# Editing a minibinder against hemerythrin

The target is hemerythrin from Paramagnetospirillum kuznetsovii.

Target sequence: MQSIQWDPSFSVGIAKLDDDHKKLIQLINSLYEAWNLGKDGLVIGSLFDALQVYTDSHFQREEAVLLALEYDRMPQQQHAHACLVGALQNFRTRYLAGGQATKPTAEMNAFLRSWLLDHILTEDLMYRALLASPESLALFDPYRLDL

Starting binder: SEAQEEARLIPQIALTVLDAQGGFDEAMRILERYLREVDRMKNAEAARLAQEVLDLFAENGARMSENVRQLIQRIVRENQ

Structure prediction before any mutation:
């Protein structure tokens, strides 16, 4: 039931990627709130549309950074991203499958809360150590990652 | 009111995604769906809500497609 709060420990060390994560957290919180309040399907659908397009954009940007760094866990990162995209699509389909607005379940609420945050804490922070190196940071101007 | 609060959420959602790749096209789709529902109201509130979309995007320096702009202008014209 509680919204996800940005915490500095979620930072991956690149401002544009952190901004992406903050935007995704905002969208997840808005979707969670709108759903729990019983907002109409146009609001819910718009939030799902926004979350989907922003997720795709963010993963593309993140993968571009990791490819440039020759991240040795790139296949695992890409697989995790594909799984997250699929999970979001399946969740959206399940929400709409009944032909009427479904009430949130404990499972659906847990999905919304954990979908992005668990990924950040398990996969994204693994590359943070690589980005913390002074040599790697010198290769990337945060303002040049405008993808 | 709750209806006014709900109505303002959707244009804000459209603004949120503008900086994503593919986000402009998605924002325009979100606005079109919203404005078609606004258009079904056929009253002065519809004109007010459509004008608020224009104002919100202008206040944020945000681009808008010609199709969406024309839809807004029609709603405003027909319901004032």
């Amino acid at each position: 039931m509680q919204s996800i709060q940005w915490d500095p420990s979620f930072s991956v060390g690149i401002a544009k990627l952190d901004d992406d994560h903050k935007k995704l957290i905002q969208l997840i919180n808005s979707l969670y709130e709108a759903w729990n309040l019983g907002k109409d399907g146009l609001v819910i659908g718009s939030l799902f549309d926004a979350l989907q397009v922003y997720t795709d954009s963010h993963f593309q940007r993140e993968e571009a950074v990791l490819l440039a760094l020759e991240y040795d866990r790139m296949p695992q990162q890409q697989h995790a991203h594909a799984c997250l995209v699929g999970a979001l699509q399946n969740f959206r389909t399940r929400y709409l499958a009944g032909g009427q607005a479904t009430k949130p379940t404990a499972e659906m609420n847990a999905f919304l809360r954990s979908w992005l945050l668990d990924h950040i804490l398990t996969e994204d922070l693994m590359y943070r150590a690589l980005l913390a190196s002074p040599e790697s940071l010198a290769l990337f101007d945060p303002y040049r990652l405008d993808l | 009111s709750e209806a006014q609060e709900e109505a303002r959420l959707i244009p804000q959602i459209a603004l949120t995604v503008l900086d994503a790749q593919g986000g402009f096209d998605e924002a325009m789709r979100i606005l079109e769906r919203y404005l078609r529902e606004v258009d079904r109201m056929k009253n002065a509130e519809a004109a007010r809500l459509a004008q608020e979309v224009l104002d919100l995007f202008a206040e944020n320096g945000a681009r808008m497609s010609e199709n969406v702009r024309q839809l807004i202008q029609r709603i405003v014209r027909e319901n004032q």

Every structure and effect on binding described here is computed rather than measured.

## Round 1: E5D/V68F

Q: Neither E5 in binder helix 1 nor V68 in helix 4 touches the target steadily. What happens if the first shortens and the second becomes aromatic?

A: The pair is predicted to strengthen binding, and this design becomes the template, the best so far and the base for further edits. Neither new residue makes steady contact, though binder L9 now meets target K39 and V43. The benefit may be indirect, and neither edit can take sole credit.

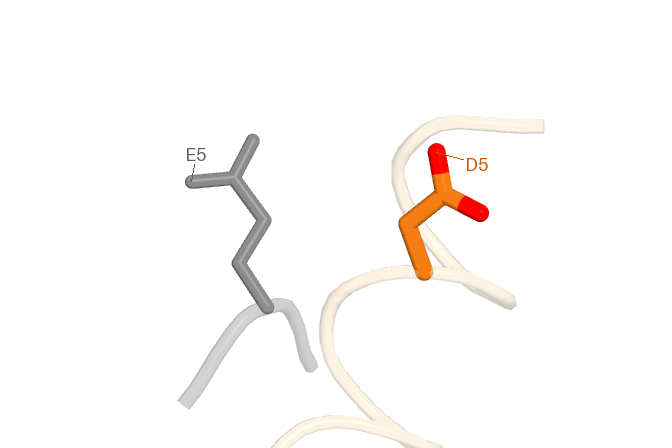
E5D, with the old binder laid onto the new pose and no target residue near enough to draw; old side chains are gray, new ones orange and target residues, where shown, blue. Here and below, any dashes link polar atoms that lie close in one sampled model; the text follows the consensus of the predictions, so the two can differ.

## Round 2: D19Y/Q21S

Q: In helix 1, binder D19 forms salt bridges with target K16 and K23 and a hydrogen bond with Y54, while binder Q21 touches target S57. Can tyrosine and serine stand in?

A: The modelled interaction gets much weaker, and the binder cannot be placed reliably. Losing the acid beside two lysines is a plausible cause, though Q21S may contribute.

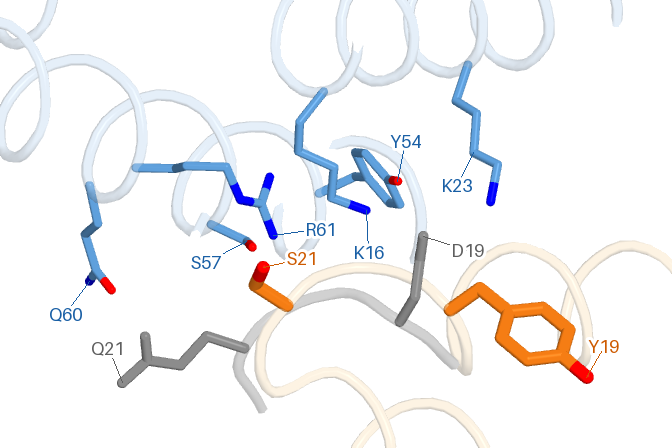
D19Y/Q21S laid onto the earlier pose, with target K16, K23, Y54 and S57.

## Round 3: A20I/I30T

Q: Binder A20, in helix 1, rests against target Y54, and binder I30, in helix 2, grazes target S46. What if the first grows and the second turns polar?

A: Predicted binding weakens sharply, leaving no dependable pose. Branched isoleucine may crowd the space that alanine fits, but its effect is not isolated.

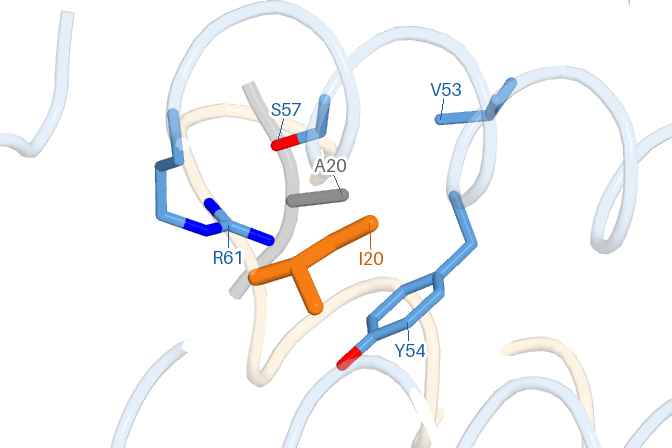
A20I beside target V53, Y54, S57 and R61.

## Round 4: E6F/G22A

Q: Binder E6, in helix 1, forms a salt bridge with target K39, while binder loop residue G22 brushes target V53. How do nonpolar replacements fare?

A: They are predicted to weaken binding greatly, and the placement becomes uncertain. Phenylalanine cannot form the salt bridge, and alanine may restrict a turn that glycine allows.

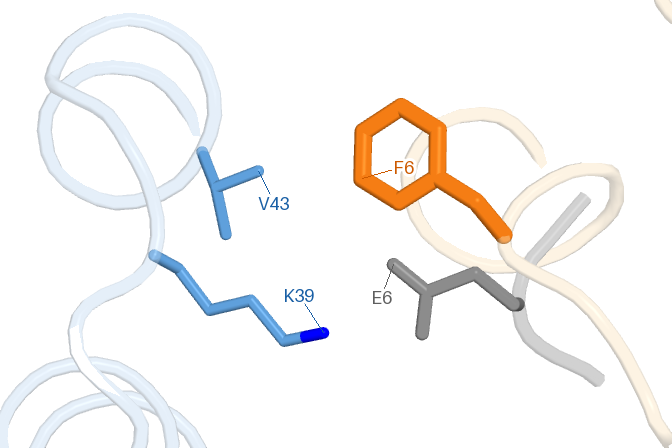
E6F laid onto the earlier pose, with target K39 and V43.

## Round 5: A20Y/E26H

Q: Binder A20 touches target Y54. Binder E26, in helix 2, lies against target V53, near the like charge of D49. What do tyrosine and histidine bring?

A: The modelled interaction is far weaker, with no clear pose. Any relief of charge repulsion may be outweighed by a bulky ring at position 20.

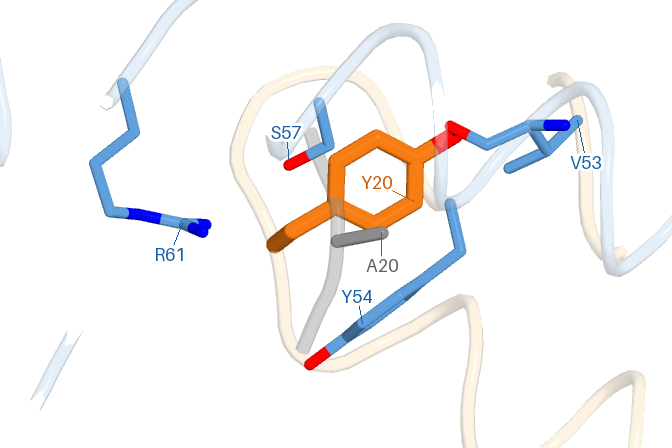
A20Y with target V53, Y54, S57 and R61.

## Round 6: G22A/R33I

Q: Binder G22 skims target V53, and binder R33, in helix 2, forms a salt bridge with target D49. Suppose they become alanine and isoleucine?

A: Binding is predicted to weaken severely, and no convincing pose emerges. The lost charge pair, a stiffer loop or both could be responsible.

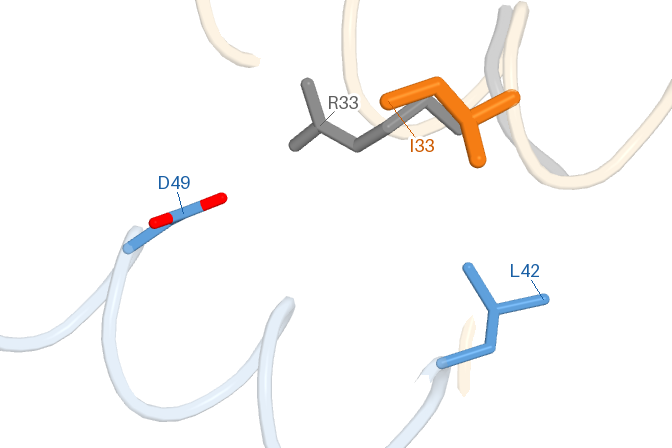
R33I near target L42 and D49.

## Round 7: L31I/K42S

Q: Binder L31, in helix 2, and K42, in a loop, have no stable target contact. What follows from moving a branch in one and removing the other's charge?

A: The modelled interaction gets stronger, and both edits join the template. Neither new residue contacts the target steadily, yet the pose shifts. Binder Q12 gains a hydrogen bond to target S30, and binder T16 and A20 reach target Y54 and V53 respectively, while binder L9 and I10 lose packing. In this pose helix 4 also lies against the target. The edits may act by adjusting how the binder's helices sit together.

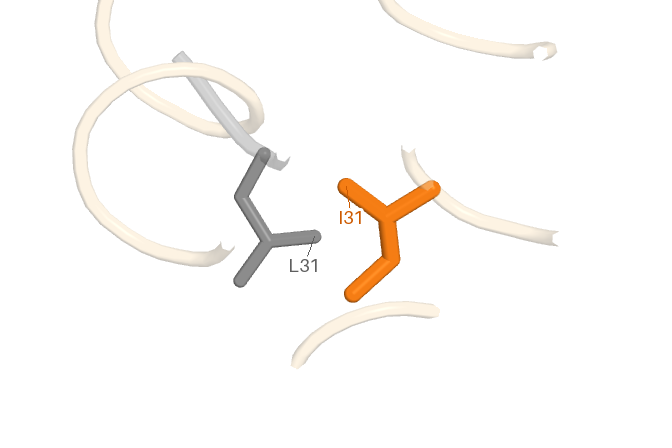
L31I, with the old binder laid onto the new pose and no target residue within drawing range.

## Round 8: A7V/Q12K

Q: In helix 1, binder A7 has no steady partner, while Q12 hydrogen-bonds to target S30. What do valine and lysine change?

A: Predicted binding stays about level, so the template stands. Neither replacement holds a contact, suggesting that the bond to target S30 is dispensable.

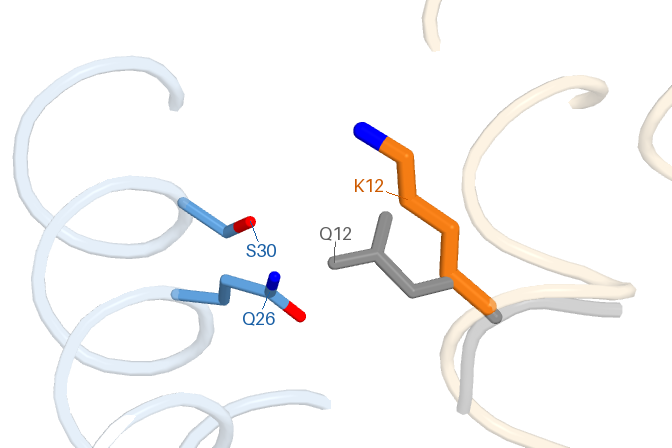
Q12K near target Q26 and S30.

## Round 9: E6L/F68L

Q: Binder E6 pairs with target K39 and touches V43. Binder F68 meets target S46 through packing and a backbone hydrogen bond. What if both become leucine?

A: The modelled interaction weakens greatly. The binder sits differently, with neither leucine in steady contact. The lost salt bridge may have helped hold helix 1 in place.

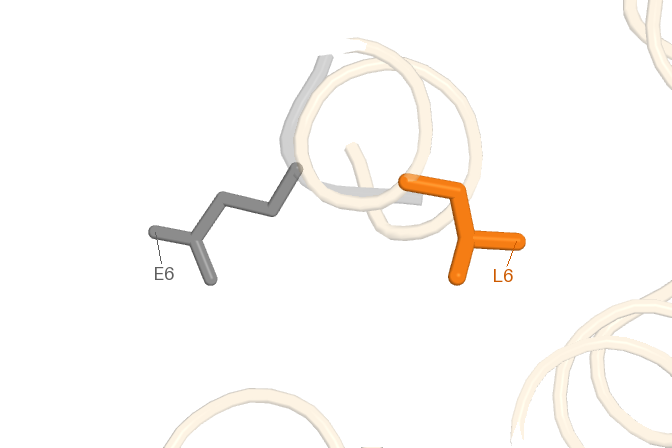
E6L, with the old binder laid onto the new pose and no target residue close enough to show.

## Round 10: D19L/R74V

Q: Binder D19 engages target K16, K23 and Y54. Binder R74, in helix 4, forms a salt bridge with target D40 and leans on L42. Can hydrophobic side chains serve?

A: The edits are predicted to weaken binding substantially, leaving the pose unresolved. Removing complementary charges from two helices probably costs more than any packing returns.

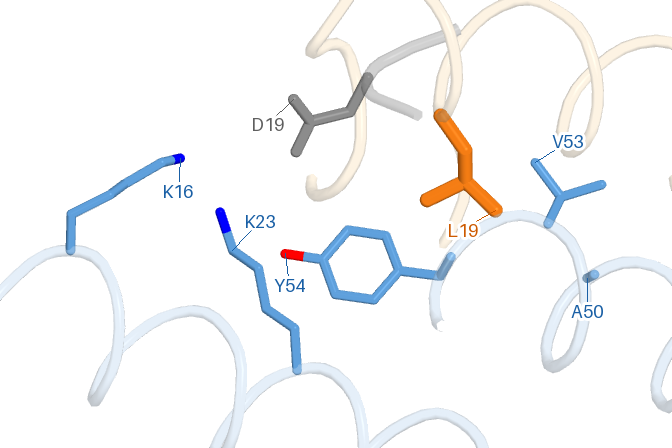
D19L with target K16, K23, A50, V53 and Y54.

## Round 11: Q21P/I31L

Q: Neither binder Q21, at the end of helix 1, nor I31 has a steady contact in this template. What does proline do alongside a return to leucine?

A: Modelled binding gets much weaker. The pose changes, with binder L31 against target L47 and binder P21 unengaged. Proline may distort the helix end, and undoing L31I may also matter.

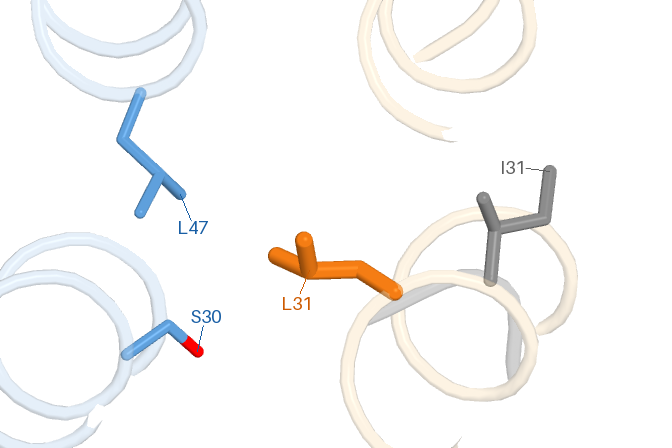
I31L, with the old binder laid onto the new pose, beside target S30 and L47.

## Round 12: D19L/L71Y

Q: Binder D19 contacts target K16, K23 and Y54, while binder L71, in helix 4, nestles against target L42 and V43. How do leucine and tyrosine compare?

A: A large weakening is predicted, with no reliable placement. Loss of the acid is again a suspect, though tyrosine may also fit the hydrophobic patch poorly.

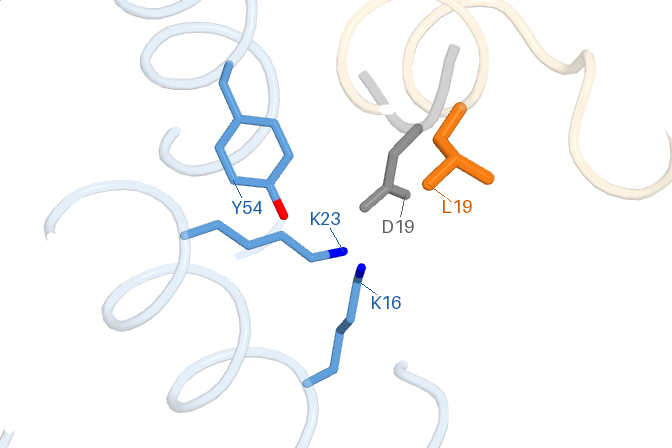
D19L laid onto the earlier pose, with target K16, K23 and Y54.

## Round 13: L9Y/A20S

Q: Binder L9, in helix 1, only grazes target V43 and L47. Binder A20 touches target V53 and Y54, with a backbone hydrogen bond to S57. What about tyrosine and serine here?

A: The modelled interaction is essentially unchanged, and the template stays. Binder Y9 lies against target S30, A34, K39, V43 and L47 and hydrogen-bonds to E33. Binder D5 and R8 gain salt bridges, while S20 keeps its packing but loses the hydrogen bond. The contacts do not explain why these gains bring no net benefit.

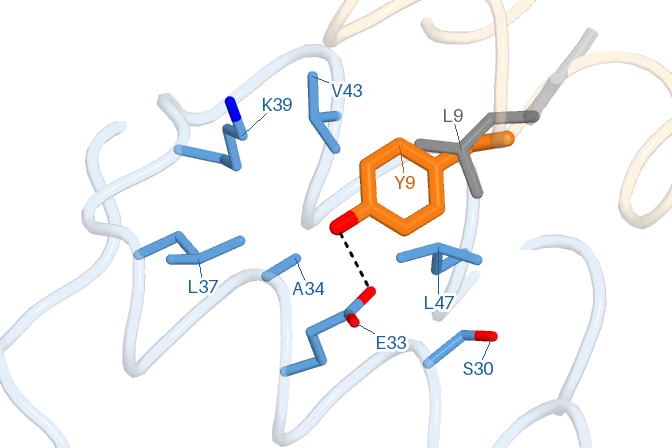
L9Y among target S30, E33, A34, K39, V43 and L47.

## Round 14: E6L/T16F

Q: Binder E6 meets target K39 and V43, and binder T16, also in helix 1, sits against target L27 and Y54. What does more hydrophobic surface do?

A: Predicted binding weakens markedly. In the altered pose, neither new residue keeps a steady contact. The missing acid fits the pattern of rounds 4 and 9, though phenylalanine may also be too large.

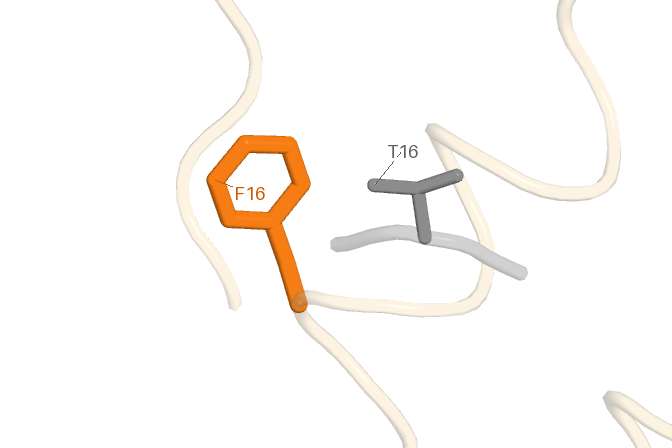
T16F, with the old binder laid onto the new pose and no target residue near enough to appear.

## Round 15: D19E/F68L

Q: Binder D19 reaches target K16, K23 and Y54, and binder F68 touches target S46. What if the acid lengthens and the ring gives way to leucine?

A: Modelled binding holds about steady, and the template is kept. Binder E19 preserves the salt bridges and hydrogen bond, though it nears the like charge of target D20. Binder L68 retains the contacts with target S46, so the ring seems unnecessary.

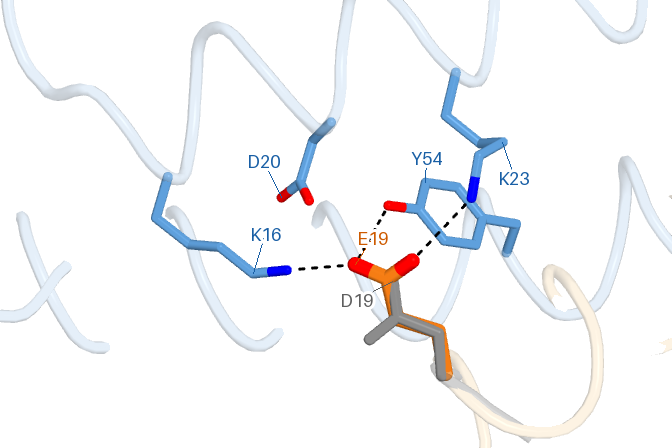
D19E with target K16, D20, K23 and Y54.

## Round 16: D19R/R74M

Q: Binder D19 pairs with target K16 and K23, and binder R74 with target D40. What happens when one charge is reversed and the other removed?

A: The modelled interaction gets far weaker, without a trustworthy pose. Arginine probably repels the target lysines, and methionine cannot replace a salt bridge.

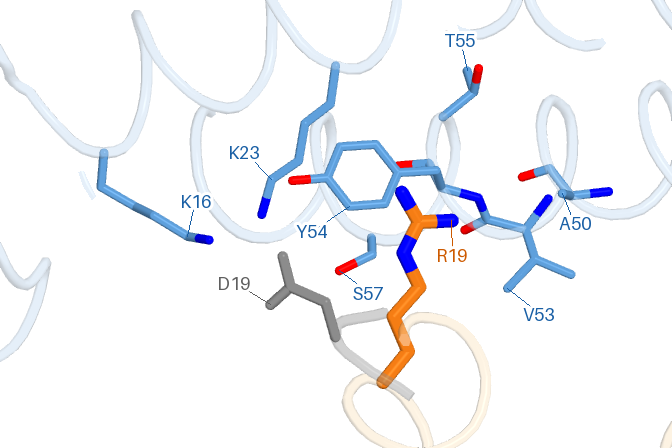
D19R laid onto the earlier pose, with target residues including K16, K23 and Y54.

## Round 17: E52R/F68L

Q: Binder E52, in helix 3, lacks a steady target contact, while binder F68 rests on target S46. How does a charge reversal combine with leucine?

A: Together they are predicted to weaken binding. Binder L68 keeps the old contacts and R52 gains none, so the contacts offer no explanation. Round 15 tolerates F68L, which points tentatively to E52R.

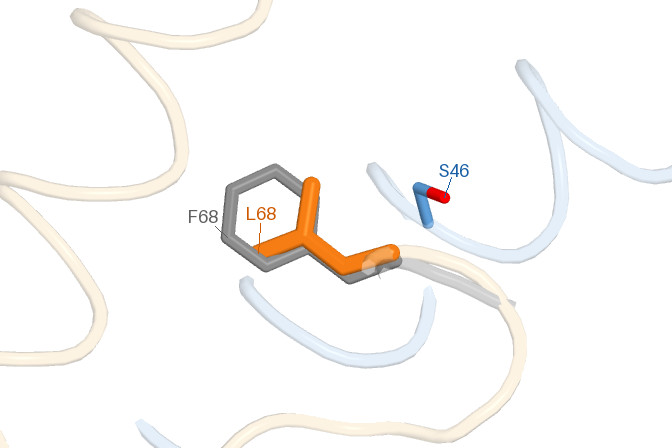
F68L beside target S46.

## Round 18: Q12E/D19E

Q: Binder Q12 hydrogen-bonds to target S30, and binder D19 engages target K16, K23 and Y54. What if both become glutamate?

A: Predicted binding is about the same, leaving the template in place. Binder E12 hydrogen-bonds to target Q26 and S30, while binder E19 keeps only its packing against target Y54. Either the new bond compensates, or the exact salt bridges matter less than a nearby negative charge.

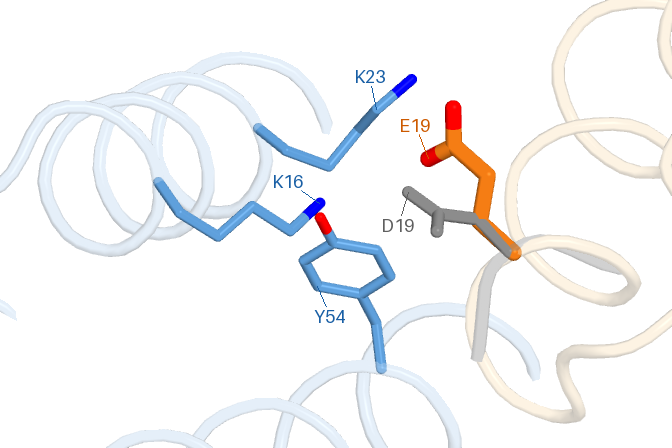
D19E near target K16, K23 and Y54.

## The resulting design: E5D/L31I/K42S/V68F

The best design overall is the template from round 7, predicted to bind more strongly than the start and with a confidently modelled interface.

Final binder: SEAQDEARLIPQIALTVLDAQGGFDEAMRIIERYLREVDRMSNAEAARLAQEVLDLFAENGARMSENFRQLIQRIVRENQ

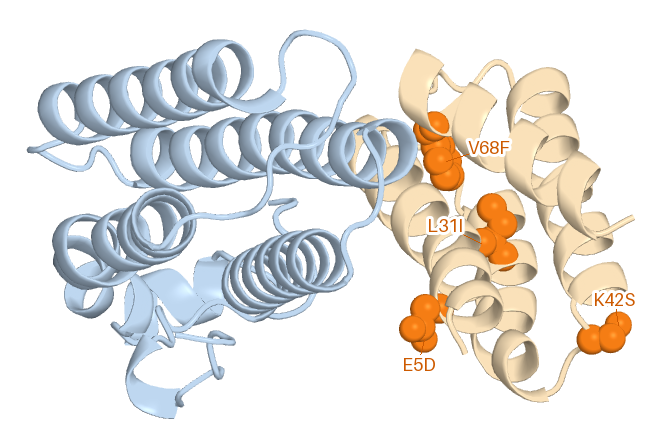
The whole final complex, with the target pale blue, the binder pale orange and the side chains that differ from the start as orange spheres.

## What this target wants from a binder

The predictions favor an interface carried by binder helices 1 and 4, with hydrophobic packing flanked by complementary charges. They favor acids at binder position 6, facing target K39, and position 19, near target K16 and K23, where aspartate or glutamate serves. They also favor keeping binder R74 opposite target D40. Every variant lacking one of these charges has much weaker predicted binding, though each carries a second edit.

Between the charges, binder I13 covers target S46 and L47, binder T16 meets target L27 and Y54, and binder L71 covers target L42 and V43. Polar binder residues S65 and N67 hydrogen-bond to target D49. Binder position 20 appears to need something small, alanine or serine, against target V53 and Y54, while binder position 68 can accommodate phenylalanine or leucine.

On the evidence of paired edits, the predictions disfavor added bulk at binder positions 16, 20 and 71, proline at 21, alanine at 22 and arginine at 52. Extra contacts alone need not strengthen modelled binding, and positions outside the interface deserve attention, since both gains come from editing residues with no steady target contact at the time.